Designing a nanobody against a bacterial acetyltransferase

How does a binder cover greasy side chains when charged ones sit right beside them? That is the problem posed by this site on [ribosomal protein bS18]-alanine N-acetyltransferase from Pseudomonadota. Its strands and loops mix isoleucine, leucine and aromatic rings with acids and arginines. Burying nonpolar surface is generally favorable, but taking water away from a charged or polar group is costly unless the binder offers it a new partner.

The target sequence: MTEADLDAVLKIEYAAFSHPWTRGIFQDALKSYECWLMFEGGQQVGHGVIQVILDEAHLLNITVKPQNQGRGLGLRLLEYLMTRARERRALECFLEVRASNGAAYRLYERYGFNEVGRRRDYYPTAGGREDALVMVCTLLD

The starting nanobody: QVQLVESGGGLVQAGGSLRLSCAASGFEYGPPVTAWYRQAPGKEREWVAAIFWYRDTTKYADSVKGRFTISRDNAKNTVYLQMNSLKPEDTAVYYCYVLTLLPYWGQGTQVTVSA

Modelled complex:
């Protein structure tokens, strides 16, 4: 991912989330994080952002275009991002997910993430805030 | 608005000690990672120490292991770097770094170790 990709990235991001990452957040992520695009058949279908600090990975964003969801693309993107984390010598990956996002939670559980914590009122909602669930995956083998 | 304020730098003789503080504001929750970096004149910024929130673990660069200790005070939302047995090679500007959704850097505090 580069600065030139952000128009397409934001189009997907805004279609997928009620509280999407902004252009400014992606611009800062490009300076500091690994930012990846996902293509299927030459068409951009998603993106992901990870950070590895020493031996600890953080999955910061994983997004699949709404019309392409439910086809296993989320798992394929997650597998690639976790391969990147292993190549960076990460031993574990942490993430935070909206408590209401059952689909993402099940995706992460299916891959091998386990819930280890909760951050109360972490995410904004239309009428207030909601909790984040904290999940971890061991990146052995 | 996130703000990071480093303090505790200064001039110290070799073998002496200093304690750096990084006070964070604008967070409702402790950040997943807080770290110290340093940059000597004409050199690249290098990592020194980190503390991870999820497992409350600490990590150190080989050059400072056994001499430096990172710790946190959650009530004050402050992370400390205790620097013992200081050497002239430790002379640098020390920066606090915080990982959240966005990376944040402090302005830095000067540490000067005289022979």
């Amino acid at each position: 991912m580069t600065e030139a990709d952000l128009d397409a990235v934001l189009k997907i991001e805004y279609a997928a989330f009620s509280h999407p990452w902004t252009r400014g957040i992606f611009q800062d992520a490009l300076k500091s994080y690994e930012c990846w695009l996902m293509f299927e058949g030459g068409q951009q279908v998603g993106h992901g952002v990870i950070q590895v600090i020493l031996d600890e990975a953080h999955l910061l964003n994983i997004t699949v275009k709404p019309q392409n969801q439910g086809r296993g693309l989320g798992l394929r993107l997650l597998e690639y991002l976790m391969t990147r984390a292993r190549e960076r010598r990460a031993l574990e990956c942490f993430l935070e997910v909206r408590a209401s996002n059952g689909a993402a939670y099940r995706l992460y559980e299916r891959y091998g993430f386990n819930e280890v914590g909760r951050r109360r009122d972490y995410y904004p909602t239309a009428g207030g805030r909601e909790d984040a669930l904290v999940m971890v995956c061991t990146l052995l083998d | 608005q996130v703000q990071l304020v480093e303090s505790g730098g200064g001039l110290v003789q070799a073998g002496g000690s200093l304690r750096l503080s990084c006070a964070a504001s604008g967070f409702e929750y402790g950040p997943p990672v807080t770290a110290w970096y340093r940059q000597a004149p004409g050199k690249e910024r290098e990592w020194v120490a980190a503390i991870f929130w999820y497992r409350d673990t600490t990590k150190y660069a080989d050059s400072v292991k056994g001499r430096f200790t990172i710790s946190r005070d959650n009530a004050k939302n402050t992370v400390y770097l205790q620097m013992n047995s200081l050497k002239p090679e430790d002379t640098a500007v020390y920066y606090c770094y915080v990982l959240t959704l966005l990376p944040y850097w402090g302005q830095g505090t000067q540490v000067t170790v005289s022979a």

Every structure and binding outcome here comes from computation, with no experimental measurement behind it. Residues are numbered sequentially along each chain, without an antibody numbering scheme. Each mutant is made from the current lead, the best design so far, and compared with it. Substitutions are always in the nanobody, whose binding loops are called CDR1, CDR2 and CDR3.

1. What do Glu28→Asp in CDR1 and Tyr54→Arg in CDR2 do together? Glu28 only grazes target Asp121 and Arg129, while Tyr54 rests against target His58, Phe94 and Val134 and hydrogen-bonds to Glu96. Result: The mutant scores below the starting design. It has no reliable modelled pose, so contacts cannot show which substitution is responsible.

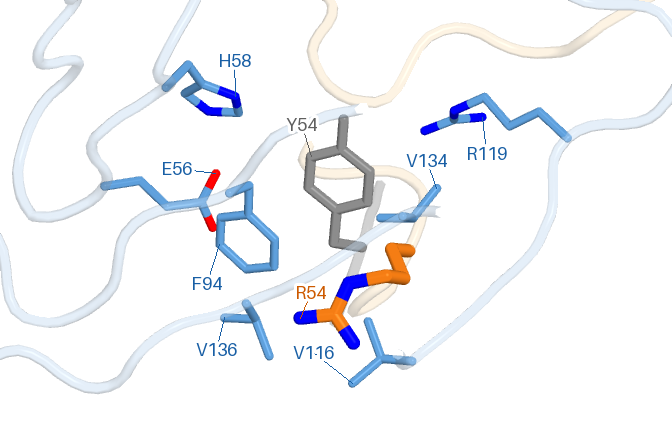
Tyr54→Arg near target His58, Phe94 and Arg119, with the old side chain gray, the new one orange and target residues blue. Only one of the repeated predictions is pictured each time, with dashes for its possible hydrogen bonds; the text goes by what most predictions agree on, which may be fewer bonds.

2. What happens with Ala50→Ile in CDR2? The alanine's methyl group only just reaches target Leu54. Result: Predicted affinity increases, and this mutant becomes the current lead. Ile50 now sits against target Leu54, and binder Tyr29 gains contact with target Tyr122. The larger side chain probably helps by covering more of the leucine's nonpolar surface.

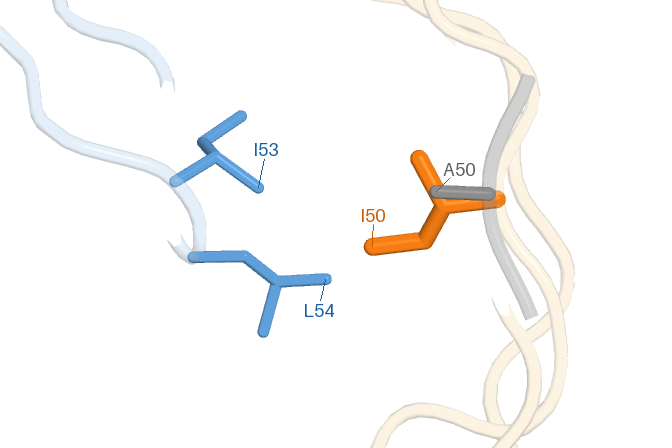
Ala50→Ile beside target Ile53 and Leu54.

3. How does Phe52→Tyr fare? This CDR2 ring lies against target Ile53, Leu54 and Glu56. Result: The substitution is predicted to be severely damaging, and no dependable pose emerges. The added hydroxyl may be hard to accommodate at this partly greasy spot, though that is conjecture.

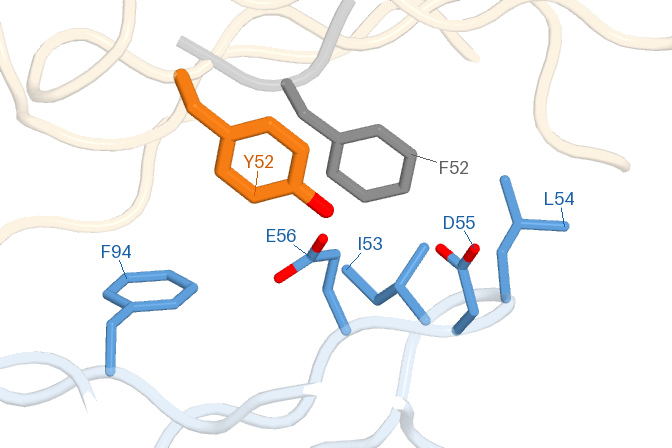
Phe52→Tyr with target Ile53, Leu54, Asp55 and Glu56.

4. What follows from removing a hydroxyl with Tyr54→Phe? In the current lead, Tyr54 touches target Phe94 and Val134 and hydrogen-bonds to Glu96. Result: Predicted affinity decreases sharply. The mutant cannot be placed with confidence, but phenylalanine has no way to make that hydrogen bond, a plausible cause of the drop.

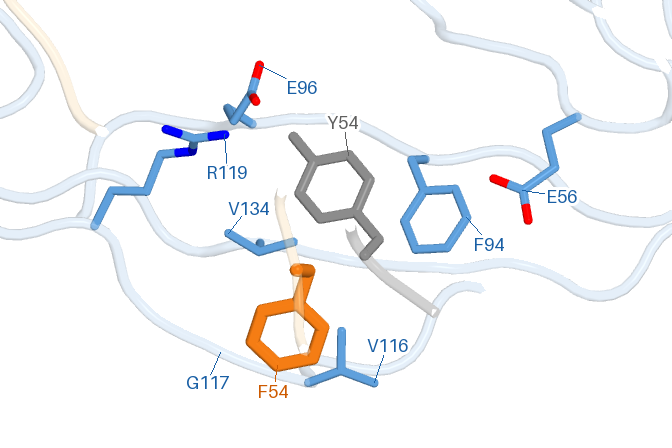
Tyr54→Phe near target Phe94, Glu96 and Val134.

5. What about Val33→Trp in CDR1 with Pro103→Phe in CDR3? Val33 contacts target Ile53, and Pro103 leans on target Tyr33. Result: This pair scores far below the current lead and yields no trustworthy pose. Either large ring might crowd the interface, or losing proline might alter the loop's shape.

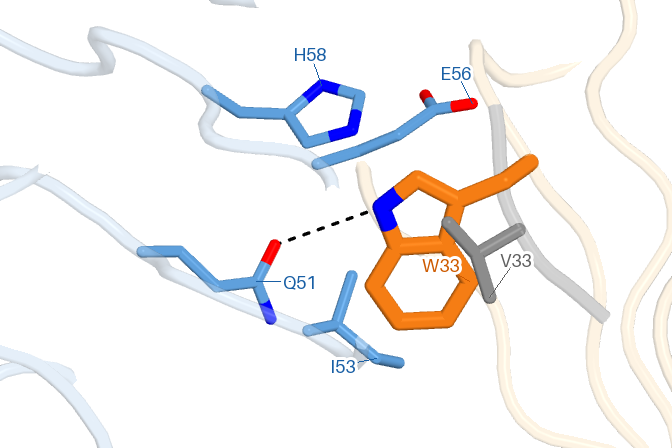
Val33→Trp near target Gln51, Ile53 and His58.

6. How do Pro32→Lys in CDR1 and Trp53→Ile in CDR2 play out? Pro32 brushes target His58, Glu96 and Arg119, and Trp53 has no consistent target contact. Result: The pair is predicted to improve binding, and both substitutions join Ile50 in the current lead. Lys32 lies along target His58 and forms a salt bridge with Glu96, while binder Ile53 still finds no steady partner. Target Arg119 gains hydrogen bonds to binder Tyr54 and the Pro31 backbone, although binder Tyr29 loses one to the target Arg120 backbone. The new charge pair is an attractive explanation, but neither substitution is tested alone.

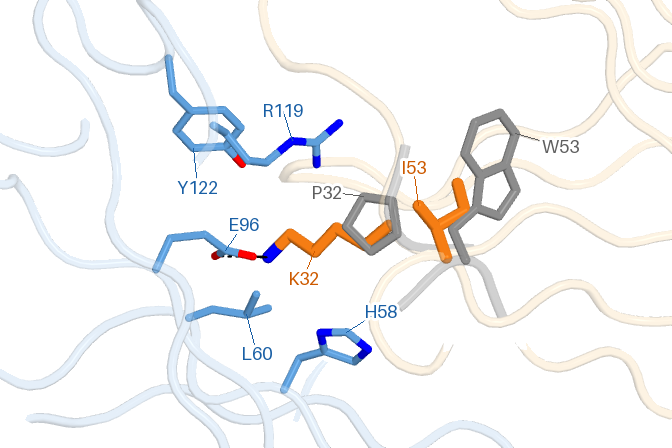
Pro32→Lys and Trp53→Ile with target His58, Glu96 and Arg119.

7. What does Arg55→Ser do in CDR2? The arginine forms salt bridges with target Asp55, Glu56 and Glu92, hydrogen-bonds to the Asp55 backbone and touches Phe94. Result: The substitution is predicted to be tolerated, with no clear gain, so Arg55 stays. Serine hydrogen-bonds to target Glu56 and still meets Phe94. Perhaps the salt bridges do little more than repay the cost of pulling their charges out of water.

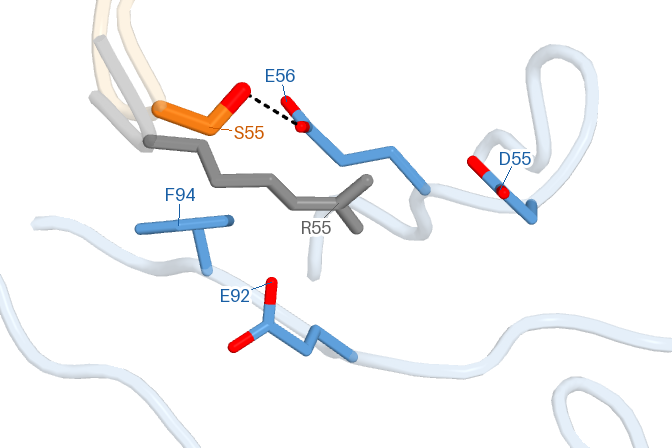
Arg55→Ser among target Asp55, Glu56, Glu92 and Phe94.

8. How does the site respond to Tyr54→Asp? The tyrosine now contacts target His58, Phe94, Glu96, Arg119 and Val134, hydrogen-bonding to both charged residues. Result: The substitution is predicted to impair binding greatly. Asp54 forms a salt bridge with target Arg119 and still touches Val134, but its negative charge sits close to Glu96. Repulsion and the loss of the ring's packing likely outweigh the new ion pair.

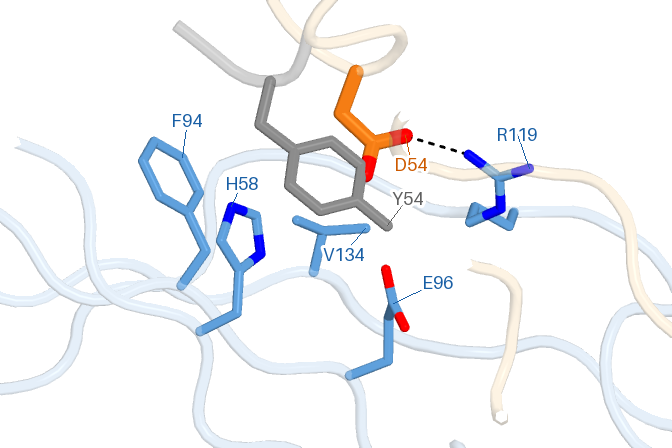
Tyr54→Asp near target Glu96, Arg119 and Val134.

9. What comes of Tyr97→Trp in CDR3? Tyr97 rests on target Ile53. Result: The mutant scores about level with the current lead and is not kept. Tryptophan makes the same contact, while binder Arg55 loses its salt bridge to target Glu56. Either ring seems able to cover the isoleucine.

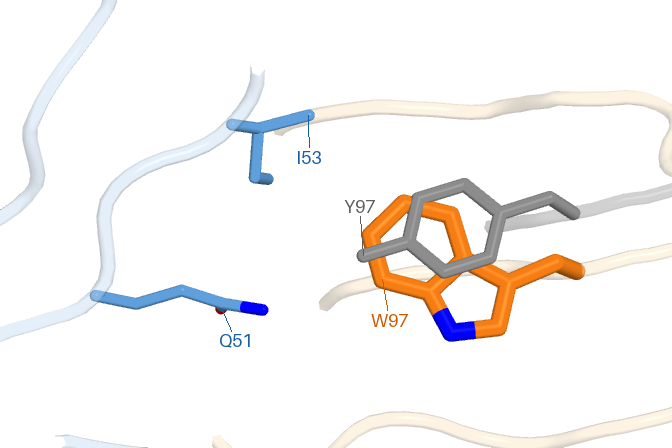
Tyr97→Trp beside target Gln51 and Ile53.

10. What if Tyr54→Leu and Arg55→Phe come together? Tyr54 links target Glu96 and Arg119 while lying against Phe94 and its neighbors, and Arg55 pairs with target Asp55, Glu56 and Glu92. Result: Predicted affinity decreases steeply. Leu54 only skims target Val116, Arg119 and Val134, and Phe55 hardly reaches target Phe94. The binder's Gly30 backbone also loses its hydrogen bond to target Arg119. The pair appears to give up polar contacts without getting close packing in return.

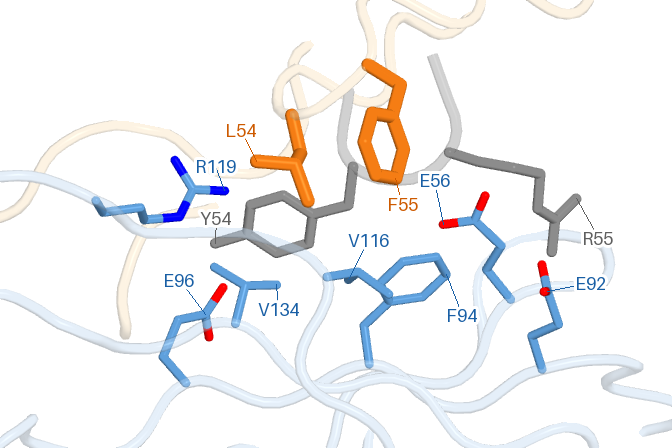
Tyr54→Leu and Arg55→Phe with target Glu56, Phe94, Glu96 and Arg119.

11. What is the effect of Ile50→Phe with Lys59→Arg, both in CDR2? Ile50 covers target Leu54, and Lys59 forms a salt bridge with target Asp55. Result: The combination is predicted to be damaging. Phe50 shifts to target Ile53, while Arg59 keeps the salt bridge and touches target Leu54. The binder's Leu101 backbone gains a hydrogen bond to target Tyr122, but binder Arg55 loses its bridges to target Asp55 and Glu56. The bulkier pair may seat the nanobody less well, though the contacts single out no cause.

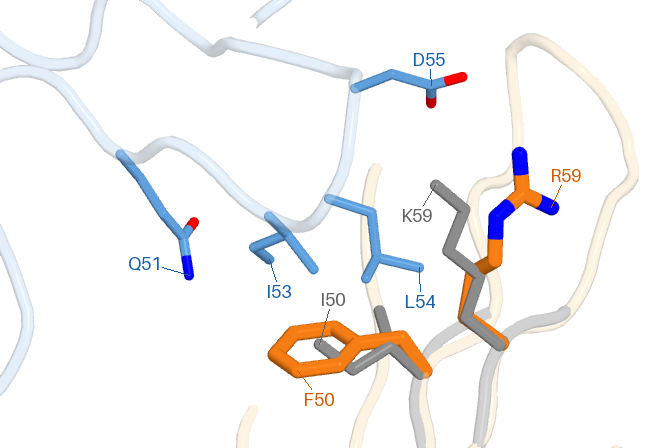
Ile50→Phe and Lys59→Arg near target Ile53, Leu54 and Asp55, with the old binder overlaid on the new pose.

12. Where does Ile50→Ala plus Tyr54→Leu land? Ile50 contacts target Leu54, and Tyr54 sits against target His58, Phe94 and Val134 while bonding to Glu96 and Arg119. Result: It scores below the current lead. Ala50 has little contact with target Leu54. Binder Leu54 meets target Phe94 and Arg119 but lacks the hydrogen bonds. Earlier mutants at these positions suggest that both substitutions could contribute.

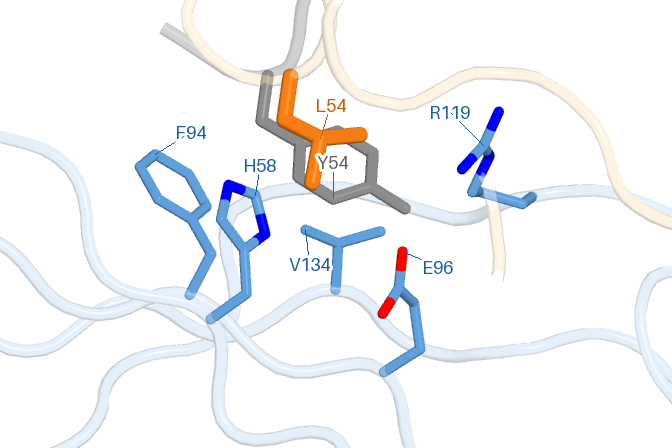
Tyr54→Leu near target Phe94, Glu96 and Arg119.

13. How does a different polar ring, Tyr54→His, compare? Tyrosine spans target His58, Phe94 and Val134 and hydrogen-bonds to Glu96 and Arg119. Result: Histidine is predicted to impair binding. It retains target Phe94, Val134 and the bond to Glu96, but loses His58 and Arg119. Binder Ile50 also slips off target Leu54. The smaller ring seems to do only part of tyrosine's job.

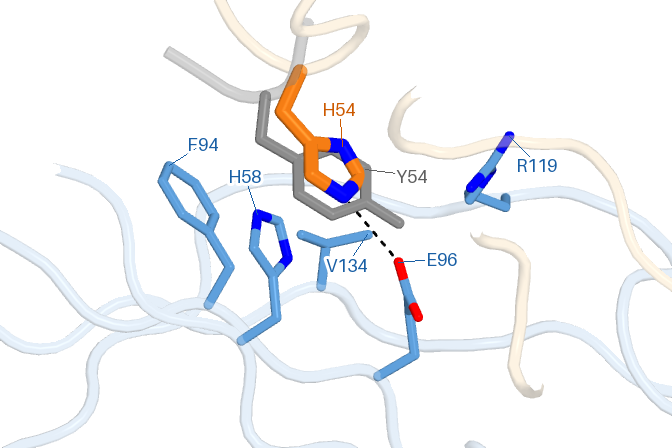
Tyr54→His among target His58, Phe94, Glu96, Arg119 and Val134.

14. What happens with Tyr29→Val in CDR1? Tyr29 lies along a target loop at Tyr122, Tyr123 and Pro124. Result: Predicted affinity is essentially unchanged, and the current lead keeps Tyr29. Valine holds on to target Tyr122 alone, and the binder's Pro31 backbone loses its hydrogen bond to target Arg119. The wider contact with this loop apparently adds little.

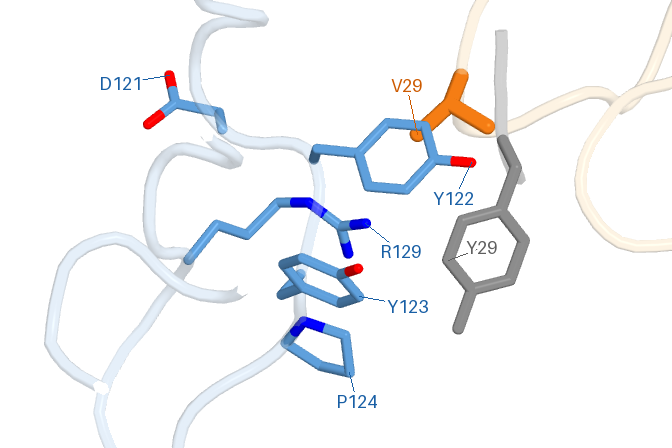
Tyr29→Val beside target Tyr122, Tyr123 and Pro124.

15. What does Leu99→Ser do in CDR3? The leucine presses against target His58. Result: The substitution is predicted to be highly advantageous, and Ser99 enters the current lead. The serine hydrogen-bonds to target Gln51, with no contacts gained or lost elsewhere. A small hydroxyl-bearing side chain probably suits this spot because it gives the glutamine's amide a partner, which leucine cannot do.

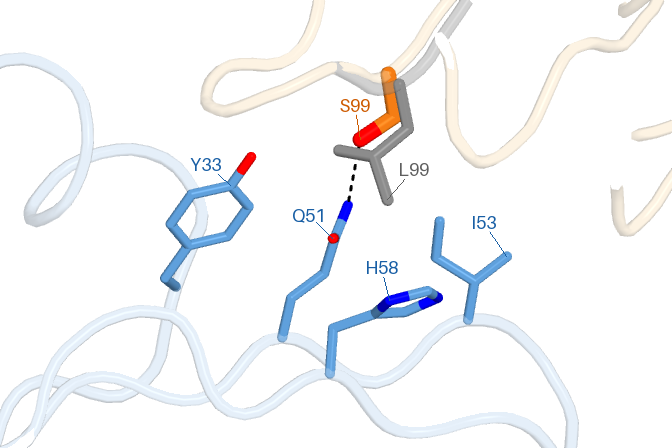
Leu99→Ser near target Tyr33, Gln51, Ile53 and His58.

16. How do Ser99→Val and Leu102→Phe fare in CDR3? Ser99 bonds to target Gln51, and Leu102 rests on Ile25 and Asp28 in a target helix. Result: The mutant scores far below the current lead. Val99 makes only glancing contact with target Tyr33, Gln51 and Ile53, while Phe102 meets target Trp21 and Ile25. Binder Tyr97 also loses its contact with target Ile53. Losing the serine's hydrogen bond is a plausible cost, but the added bulk at binder position 102 could matter too.

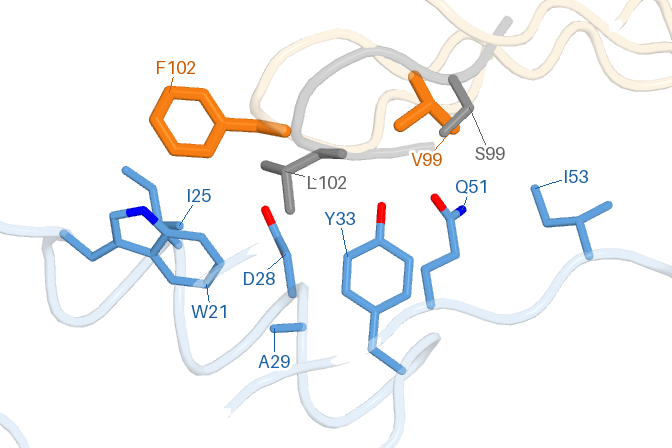
Ser99→Val and Leu102→Phe with target Trp21, Ile25, Asp28 and Gln51.

17. What follows from reversing a charge with Lys32→Glu? The lysine touches target His58 and forms a salt bridge with Glu96. Result: Predicted affinity decreases. Glu32 still touches target His58 but brings a like charge close to Glu96, and binder Tyr54 loses its hold on target Arg119. Trading attraction for repulsion is the likely reason.

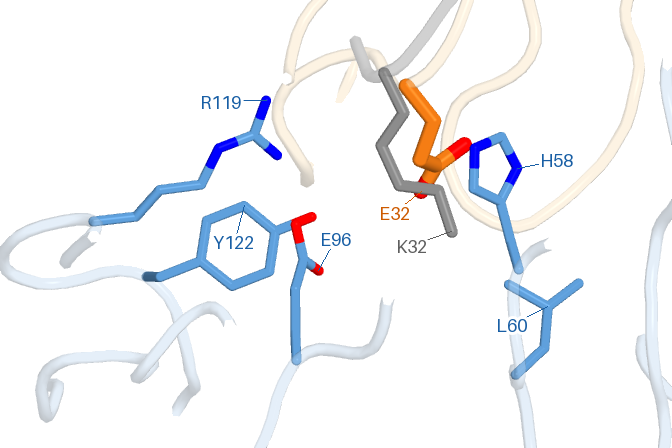
Lys32→Glu near target His58, Glu96 and Arg119.

18. What about Phe52→Tyr combined with Tyr97→Asp? Phe52 contacts target Ile53, Leu54 and Glu56, and Tyr97 also lies on target Ile53. Result: The pair is predicted to impair binding severely. Tyr52 hydrogen-bonds to target Asp55 and the Ile53 backbone and still touches Glu56, but no longer packs against Ile53 or Leu54. Asp97 finds no lasting partner. The new hydrogen bonds seem a poor exchange for nonpolar contact, in keeping with the outcome of Phe52→Tyr alone, and the aspartate's share remains unknown.

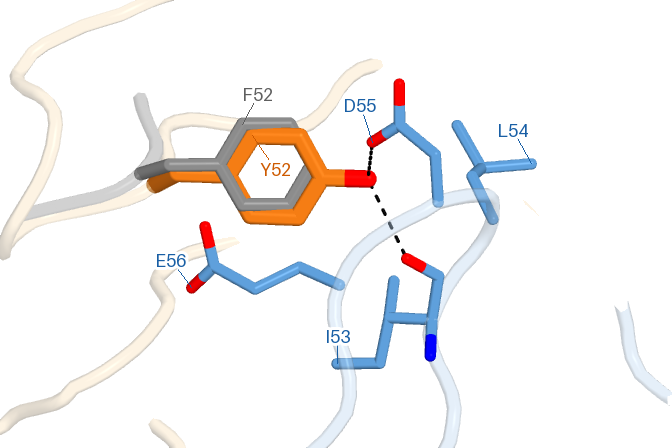
Phe52→Tyr beside target Ile53, Leu54, Asp55 and Glu56.

The best design overall is mutant 15, which carries Pro32→Lys, Ala50→Ile, Trp53→Ile and Leu99→Ser. It scores far above the starting nanobody, and its interface is predicted with confidence.

Its sequence: QVQLVESGGGLVQAGGSLRLSCAASGFEYGPKVTAWYRQAPGKEREWVAIIFIYRDTTKYADSVKGRFTISRDNAKNTVYLQMNSLKPEDTAVYYCYVSTLLPYWGQGTQVTVSA

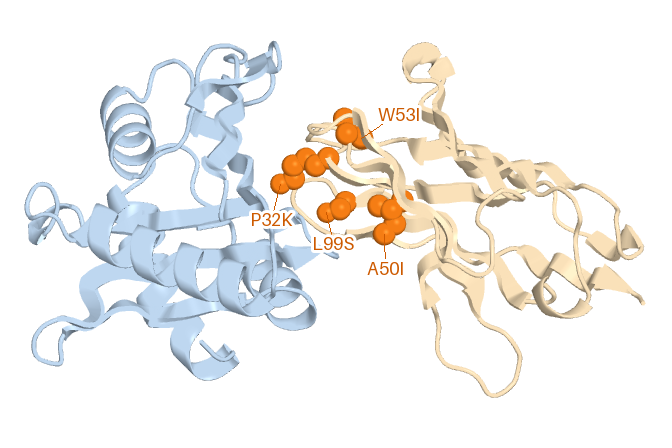
The whole final complex, with the target pale blue, the binder pale orange and the side chains that differ from the start as orange spheres.

So what does this target want from a binder? The predictions favor tyrosine at binder position 54, where it both packs against target His58, Phe94 and Val134 and hydrogen-bonds to Glu96 and Arg119. They also favor nonpolar cover for target Ile53 and Leu54, supplied by binder Ile50 and Phe52 alongside Val33, Trp47 and an aromatic ring at 97.

Around that core, the predictions favor well-placed polar partners: a small serine at binder position 99 for target Gln51, and a positive lysine at 32 for target Glu96. Having many contacts does not make a residue essential, since binder Arg55 can become serine, and Tyr29 valine, with little predicted change.

The substitutions to avoid, on these predictions, are an acid at binder position 32 or 54, any of the other tested replacements for Tyr54, and an added hydroxyl on Phe52. Large rings at binder positions 33, 50, 102 and 103 also appear only in lower-scoring mutants, though always with a second substitution, so the case against each is less certain.